# Side-chain replacements in a nanobody against a mating type protein

Target, a mating type protein from Leotiomyceta (possibly a single domain): MPTAQALLQQKLTITPKTASLLIRAGYSDYRELKYATPNGIVEQFTSKFGIPKTSASAYRRACRRLVFLGTQDDPEEQDKICADWTNKGLAARGIWRADFDDLTGEQVAELLMGTAK

Starting nanobody, numbered sequentially along the chain: QVQLQESGGGLVQAGGSLRLSCAASGSVSNIAVMGWYRQAPGKQRELVAHSLRSGSTGYADSVKGRFTISRDNAKNTVYLQMNSLKPEDTAVYYCNALQIDSSRKLYIYWGQGTQVTVSS

All structures and effects on binding here are computed, and none has been measured.

## H50R+S54N+R104H

In the binder's CDR2, His50 hydrogen-bonds to target Glu106 and Gln107, and the backbone of Ser54 to target Glu110. Arg104, in CDR3, lies near the like-charged target Arg93.

The mutant is predicted to fall far short of its parent, the best design so far. It has no reliable pose, and the three replacements cannot be judged separately.

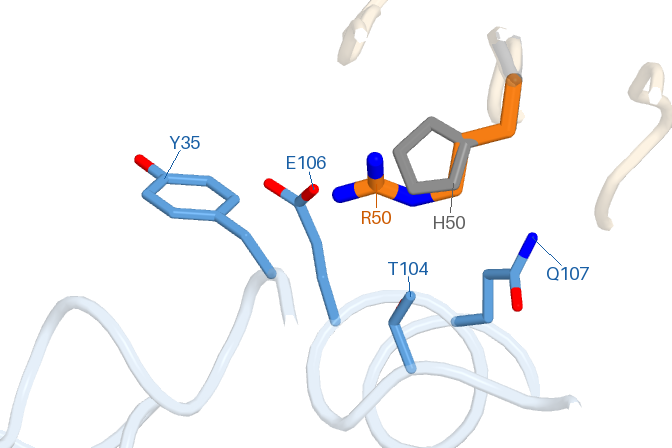
H50R overlaid on the parent's pose near target Glu106 and Gln107, with the old side chain gray, the new orange and target residues blue. In every panel, a dashed line is a polar contact in that particular model; the description keeps to bonds found in a majority of the models.

## V33I

Val33, in the binder's CDR1, rests against target Gln107 and Glu110. The predicted effect of isoleucine is a large loss. No dependable pose emerges; perhaps the site lacks room for another carbon.

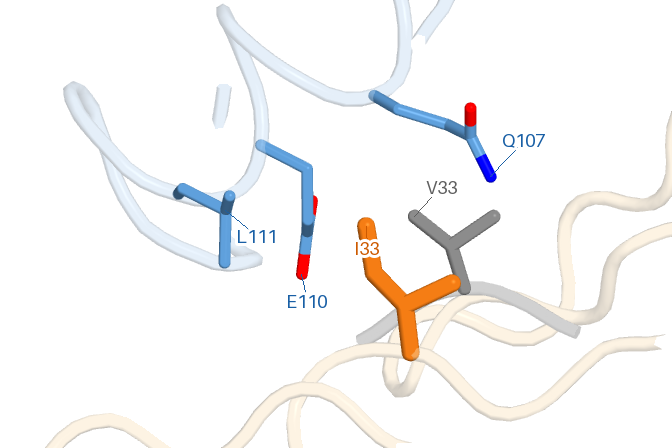
V33I beside target Gln107, Glu110 and Leu111.

## V33D

Aspartate puts a charge where the binder's Val33 meets target Gln107 and Glu110. The mutant is expected to hold far more loosely than the parent, and its placement is uncertain. Glu110 may repel it, although the isoleucine result suggests that shape also matters.

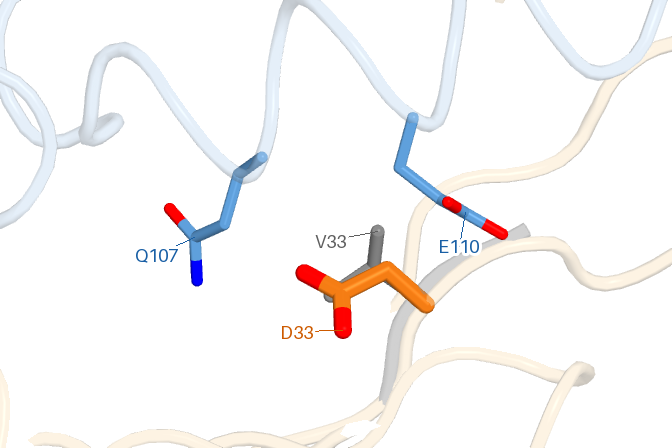
V33D overlaid on the parent's pose near target Gln107 and Glu110.

## L52I+L98Y+R104L

The binder's Leu52 (CDR2) lies against target Glu106 and Glu110, its Leu98 (CDR3) against Leu103, Gln107 and Leu111, and its Arg104 near Arg93.

This mutant is predicted to underperform the parent. Reshaping two packed leucines may disturb the fit, but without a trustworthy pose the cause stays open.

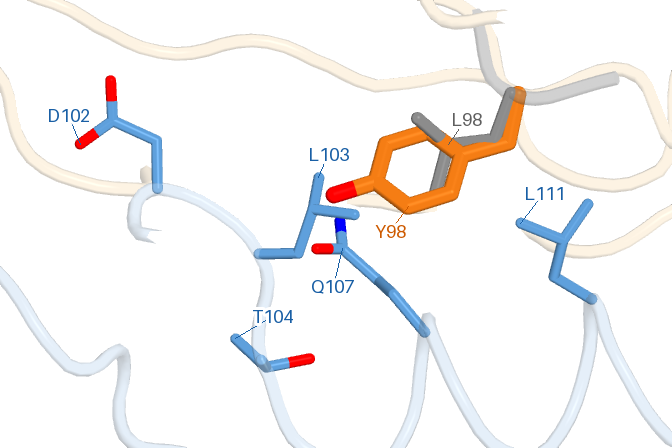
L98Y overlaid on the parent's pose near target Leu103, Gln107 and Leu111.

## L52S+D101E+L106F

The binder's Leu52 touches target Glu106 and Glu110. In CDR3, Asp101 has no lasting contact, while Leu106 meets target Phe100 and Leu111.

The computed result is a large loss, with no settled pose. Serine removes packing surface and phenylalanine adds bulk, and either could contribute.

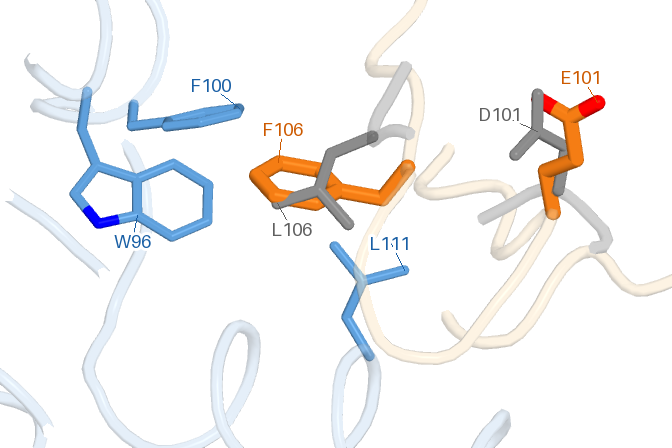
L106F and D101E overlaid on the parent's pose, with target Trp96, Phe100 and Leu111.

## L52Y

Tyrosine alone replaces the binder's Leu52, against target Glu106 and Glu110. The predicted grip is much looser than the parent's. The model cannot place the mutant reliably; a rigid ring may follow the glutamates' carbon chains less well than leucine does.

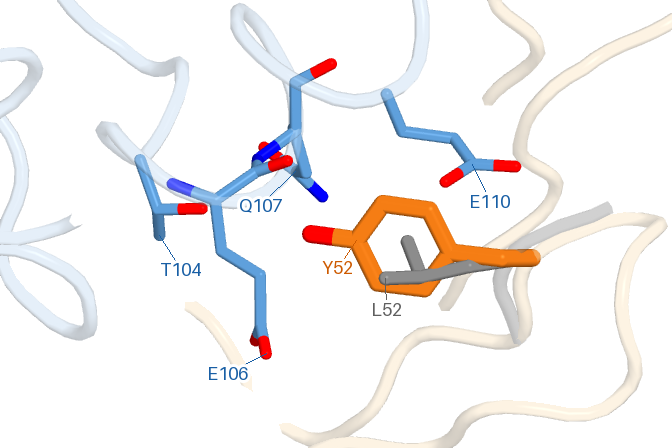
L52Y overlaid on the parent's pose near target Glu106, Gln107 and Glu110.

## R53E

Arg53, in the binder's CDR2, hydrogen-bonds through its backbone to target Glu110. The charge-reversed mutant is predicted to underperform the parent and has no clear pose. Glutamate has the same backbone, so repulsion from Glu110 is a likely cause.

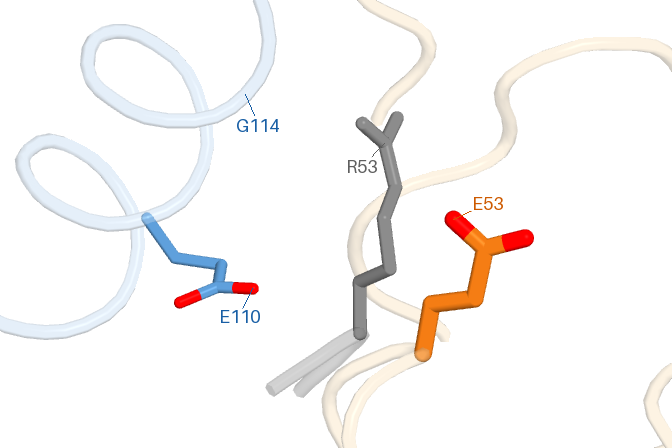
R53E overlaid on the parent's pose near target Glu110 and Gly114.

## I108K

Ile108, in the binder's CDR3, packs against target Asp99, Phe100 and Leu103. The prediction for lysine is a gain, and this mutant becomes the parent.

Lys108 still touches Asp99, hydrogen-bonds to its backbone and forms a salt bridge with target Asp102. The pose shifts: binder Leu106 reaches Asp99, while framework residues Tyr37 and Arg45 lose their hydrogen bond and salt bridge to Asp102. Lysine probably suits this acidic patch by offering both a carbon chain for packing and a positive tip.

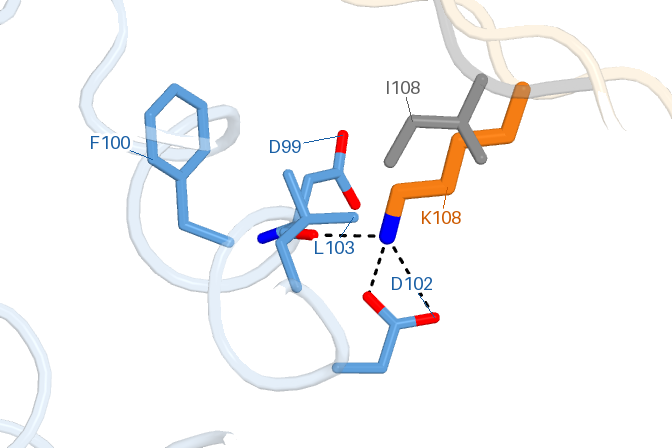
I108K beside target Asp99, Phe100, Asp102 and Leu103.

## L52P+R53P+L106I

The binder's Leu52 and Arg53 both contact target Glu110, and its Leu106 touches Asp99, Phe100 and Leu111.

The mutant is expected to bind far more loosely than the parent and lacks a convincing pose. Prolines restrict the backbone and cannot donate its hydrogen bond, which may disrupt CDR2, though L106I could also contribute.

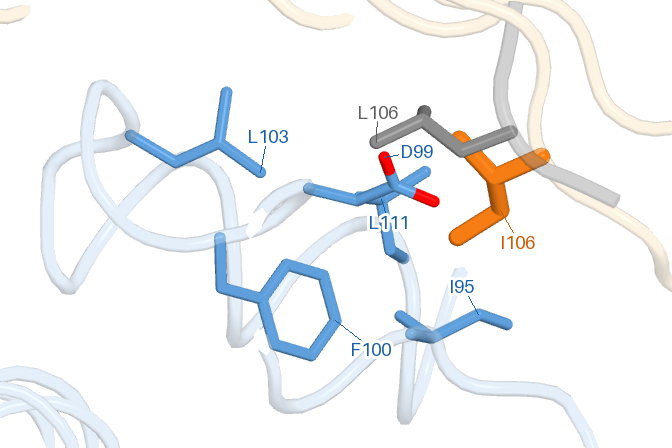
L106I beside target Asp99, Phe100 and Leu111.

## L52F+R53K+K108L

Here the binder's Leu52 and Arg53, at target Glu110, change along with Lys108, at target Asp99 and Asp102.

Predicted performance is far below the parent's, and the pose is unresolved. Leucine cannot form the lysine's salt bridge, but the CDR2 replacements may share responsibility.

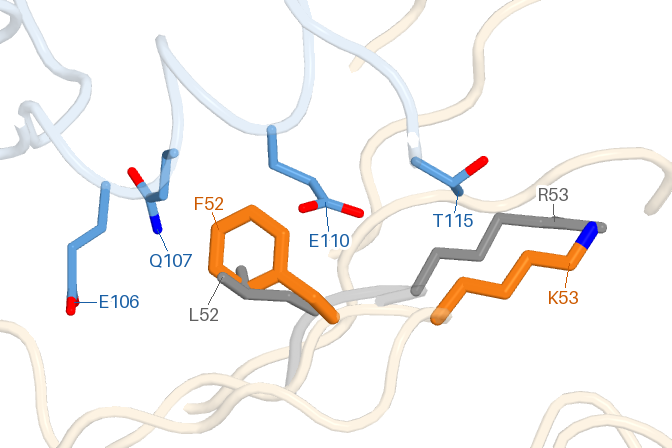
L52F and R53K overlaid on the parent's pose near target Glu106 and Glu110.

## L52R

Arginine replaces the binder's Leu52, which rests on target Glu110. The model predicts a large loss and finds no firm pose. Since tyrosine also fares poorly, the position seems to value leucine's compact shape above a complementary charge.

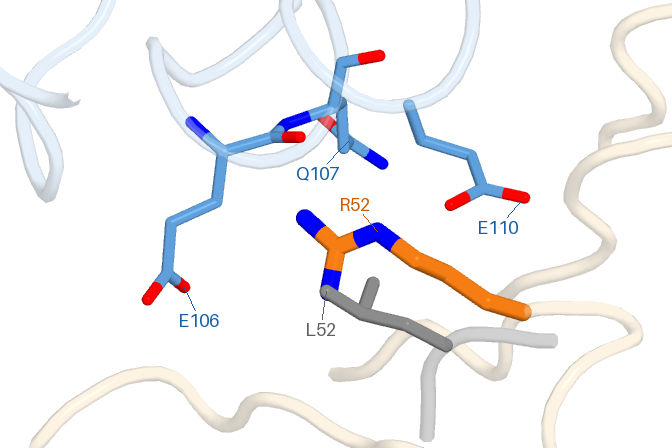
L52R beside target Glu106, Gln107 and Glu110.

## S56R

Ser56, in the binder's CDR2, makes no persistent contact with the target. With arginine, the binder is predicted to hold more tightly than the parent, and the replacement is carried forward.

Arg56 sits near the like-charged target Lys34, and binder Tyr37 loses its hydrogen bond to Gln107. These contacts do not explain the gain.

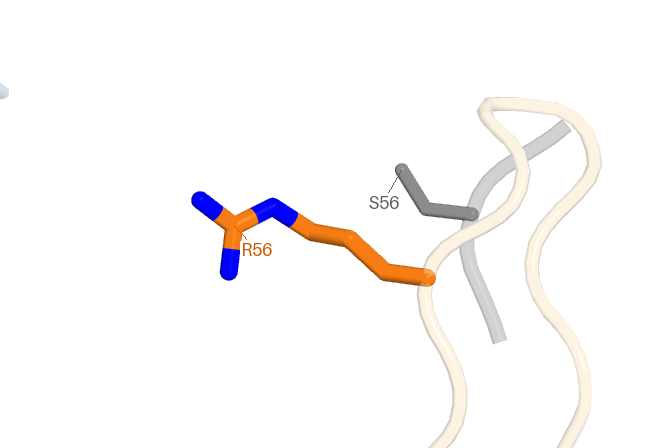
S56R, with no target residue near enough to be drawn.

## L98I

The binder's Leu98 nestles against target Leu103, Gln107 and Leu111. The isoleucine mutant is predicted to underperform the parent by a wide margin.

Ile98 retains only Leu111. Moving the branch toward the backbone apparently costs the reach needed for the other two.

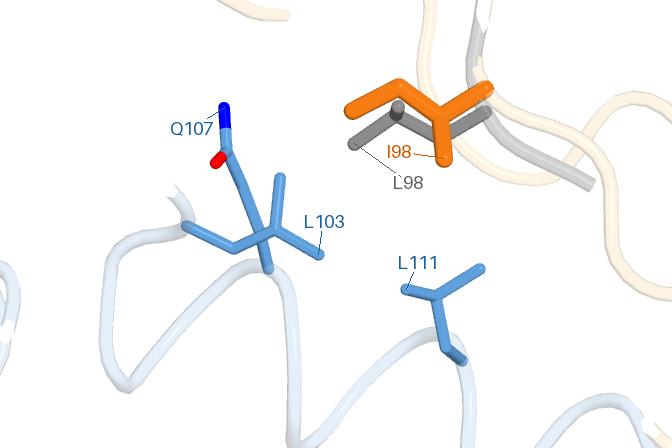
L98I beside target Leu103, Gln107 and Leu111.

## S54R

The binder's Ser54 now hydrogen-bonds to target Glu110 through both backbone and side chain. The computed effect of arginine is a loss.

Arg54 makes no stable contact. Binder Arg53 now packs against Glu110 and Arg56 forms a salt bridge with it, but in this parent they seem not to repay the lost hydrogen bonds.

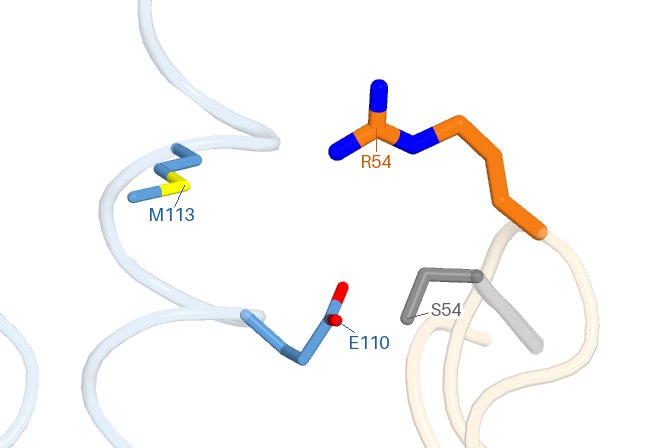
S54R beside target Glu110 and Met113.

## L52F+R53E+R104L

The binder's Leu52 touches target Glu106 and Glu110, while the backbones of its Arg53 and Arg104 hydrogen-bond to target Glu110 and Arg97, respectively. The mutant's predicted hold is looser than the parent's.

Phe52 keeps both contacts, Leu104 keeps its bond and adds target Thr115, and binder Tyr37 regains Gln107. However, Glu53 only grazes Glu110, and binder Ser54 loses its side-chain bond there. Repulsion would fit the earlier R53E result, though it is not isolated here.

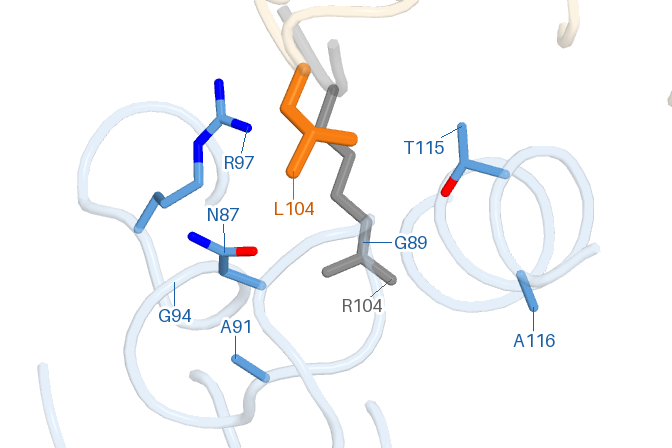
R104L beside target Arg97, Thr115 and Ala116.

## I100W

Ile100, in the binder's CDR3, touches target Leu111. The tryptophan mutant is predicted to perform like the parent, which stays in place.

Trp100 spreads over target Arg97, Phe100, Leu111 and Thr115 and hydrogen-bonds to the Leu111 backbone. Binder Leu98 meanwhile loses Leu111, which may offset the added surface.

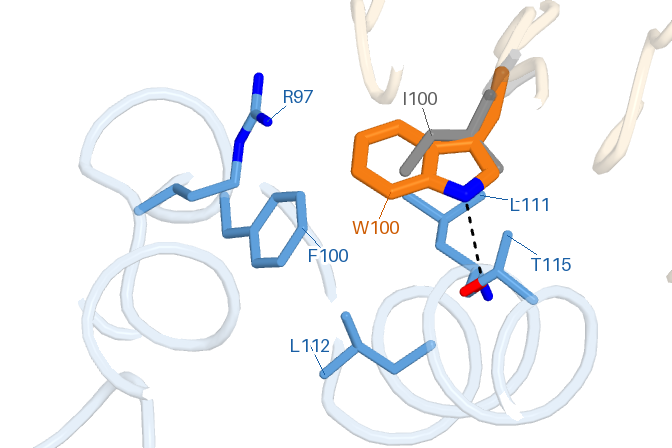
I100W beside target Arg97, Phe100, Leu111 and Thr115.

## A32V+S54R+I100W

Ala32, in the binder's CDR1, only brushes target Glu110 and Leu111. Its Ser54 hydrogen-bonds to Glu110, and its Ile100 touches Leu111. The prediction is a gain, and all three replacements are kept.

Val32 packs against Leu111, and Trp100 covers target Arg97, Phe100 and Leu111, again with its hydrogen bond. Arg54 merely skims the target's C-terminus, but binder Arg53 and Arg56 engage Glu110. Binder Tyr37 regains Gln107, while Val33 loses Glu110 and Leu98 loses Leu111.

Alone, S54R is a predicted loss and I100W neutral, and A32V is untested. Fuller packing around Leu111 may help, but the credit belongs to the combination.

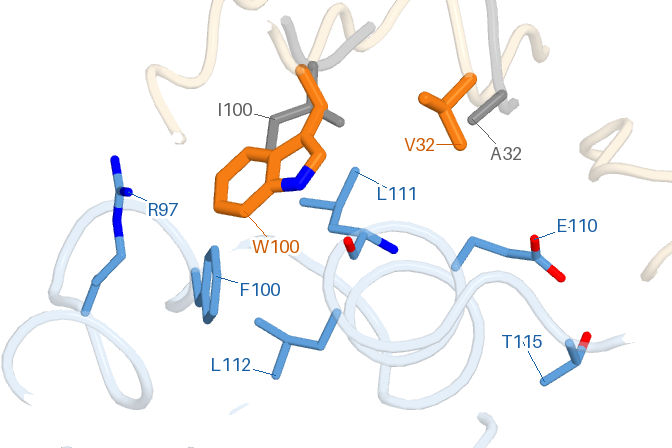
I100W and A32V beside target Arg97, Phe100, Glu110 and Leu111.

## The resulting design

The best design carries A32V+S54R+S56R+I100W+I108K. It has a confidently modelled interface and is predicted to bind far better than the starting nanobody.

Final sequence: QVQLQESGGGLVQAGGSLRLSCAASGSVSNIVVMGWYRQAPGKQRELVAHSLRRGRTGYADSVKGRFTISRDNAKNTVYLQMNSLKPEDTAVYYCNALQWDSSRKLYKYWGQGTQVTVSS

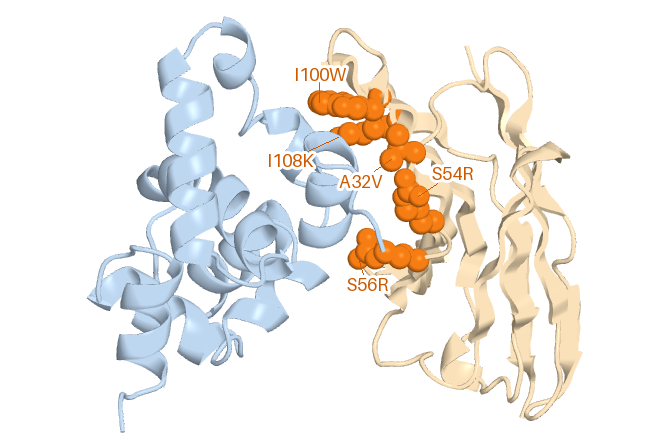
The final complex, with the target pale blue, the binder pale orange and the changed side chains as orange spheres.

## What the target wants from a binder

The predictions favor nonpolar packing over target Phe100, Leu103 and Leu111, supplied by binder Leu98 and Leu106 and, in combination, Val32 and Trp100. Around that patch they favor positive side chains facing acidic ones: binder Lys108 at target Asp99 and Asp102, and Arg53 and Arg56 at Glu110. Binder His50 and Tyr37 add hydrogen bonds to target Gln107, with His50 also bonding to Glu106 and Leu52 lying across Glu106 and Glu110.

The predictions disfavor acidic residues at binder positions 33 and 53, tyrosine or arginine at 52, and even small changes of shape at Val33 or Leu98. Ser54 is best kept unless its neighbors at the interface change too, since arginine there appears in a predicted gain only alongside A32V and I100W.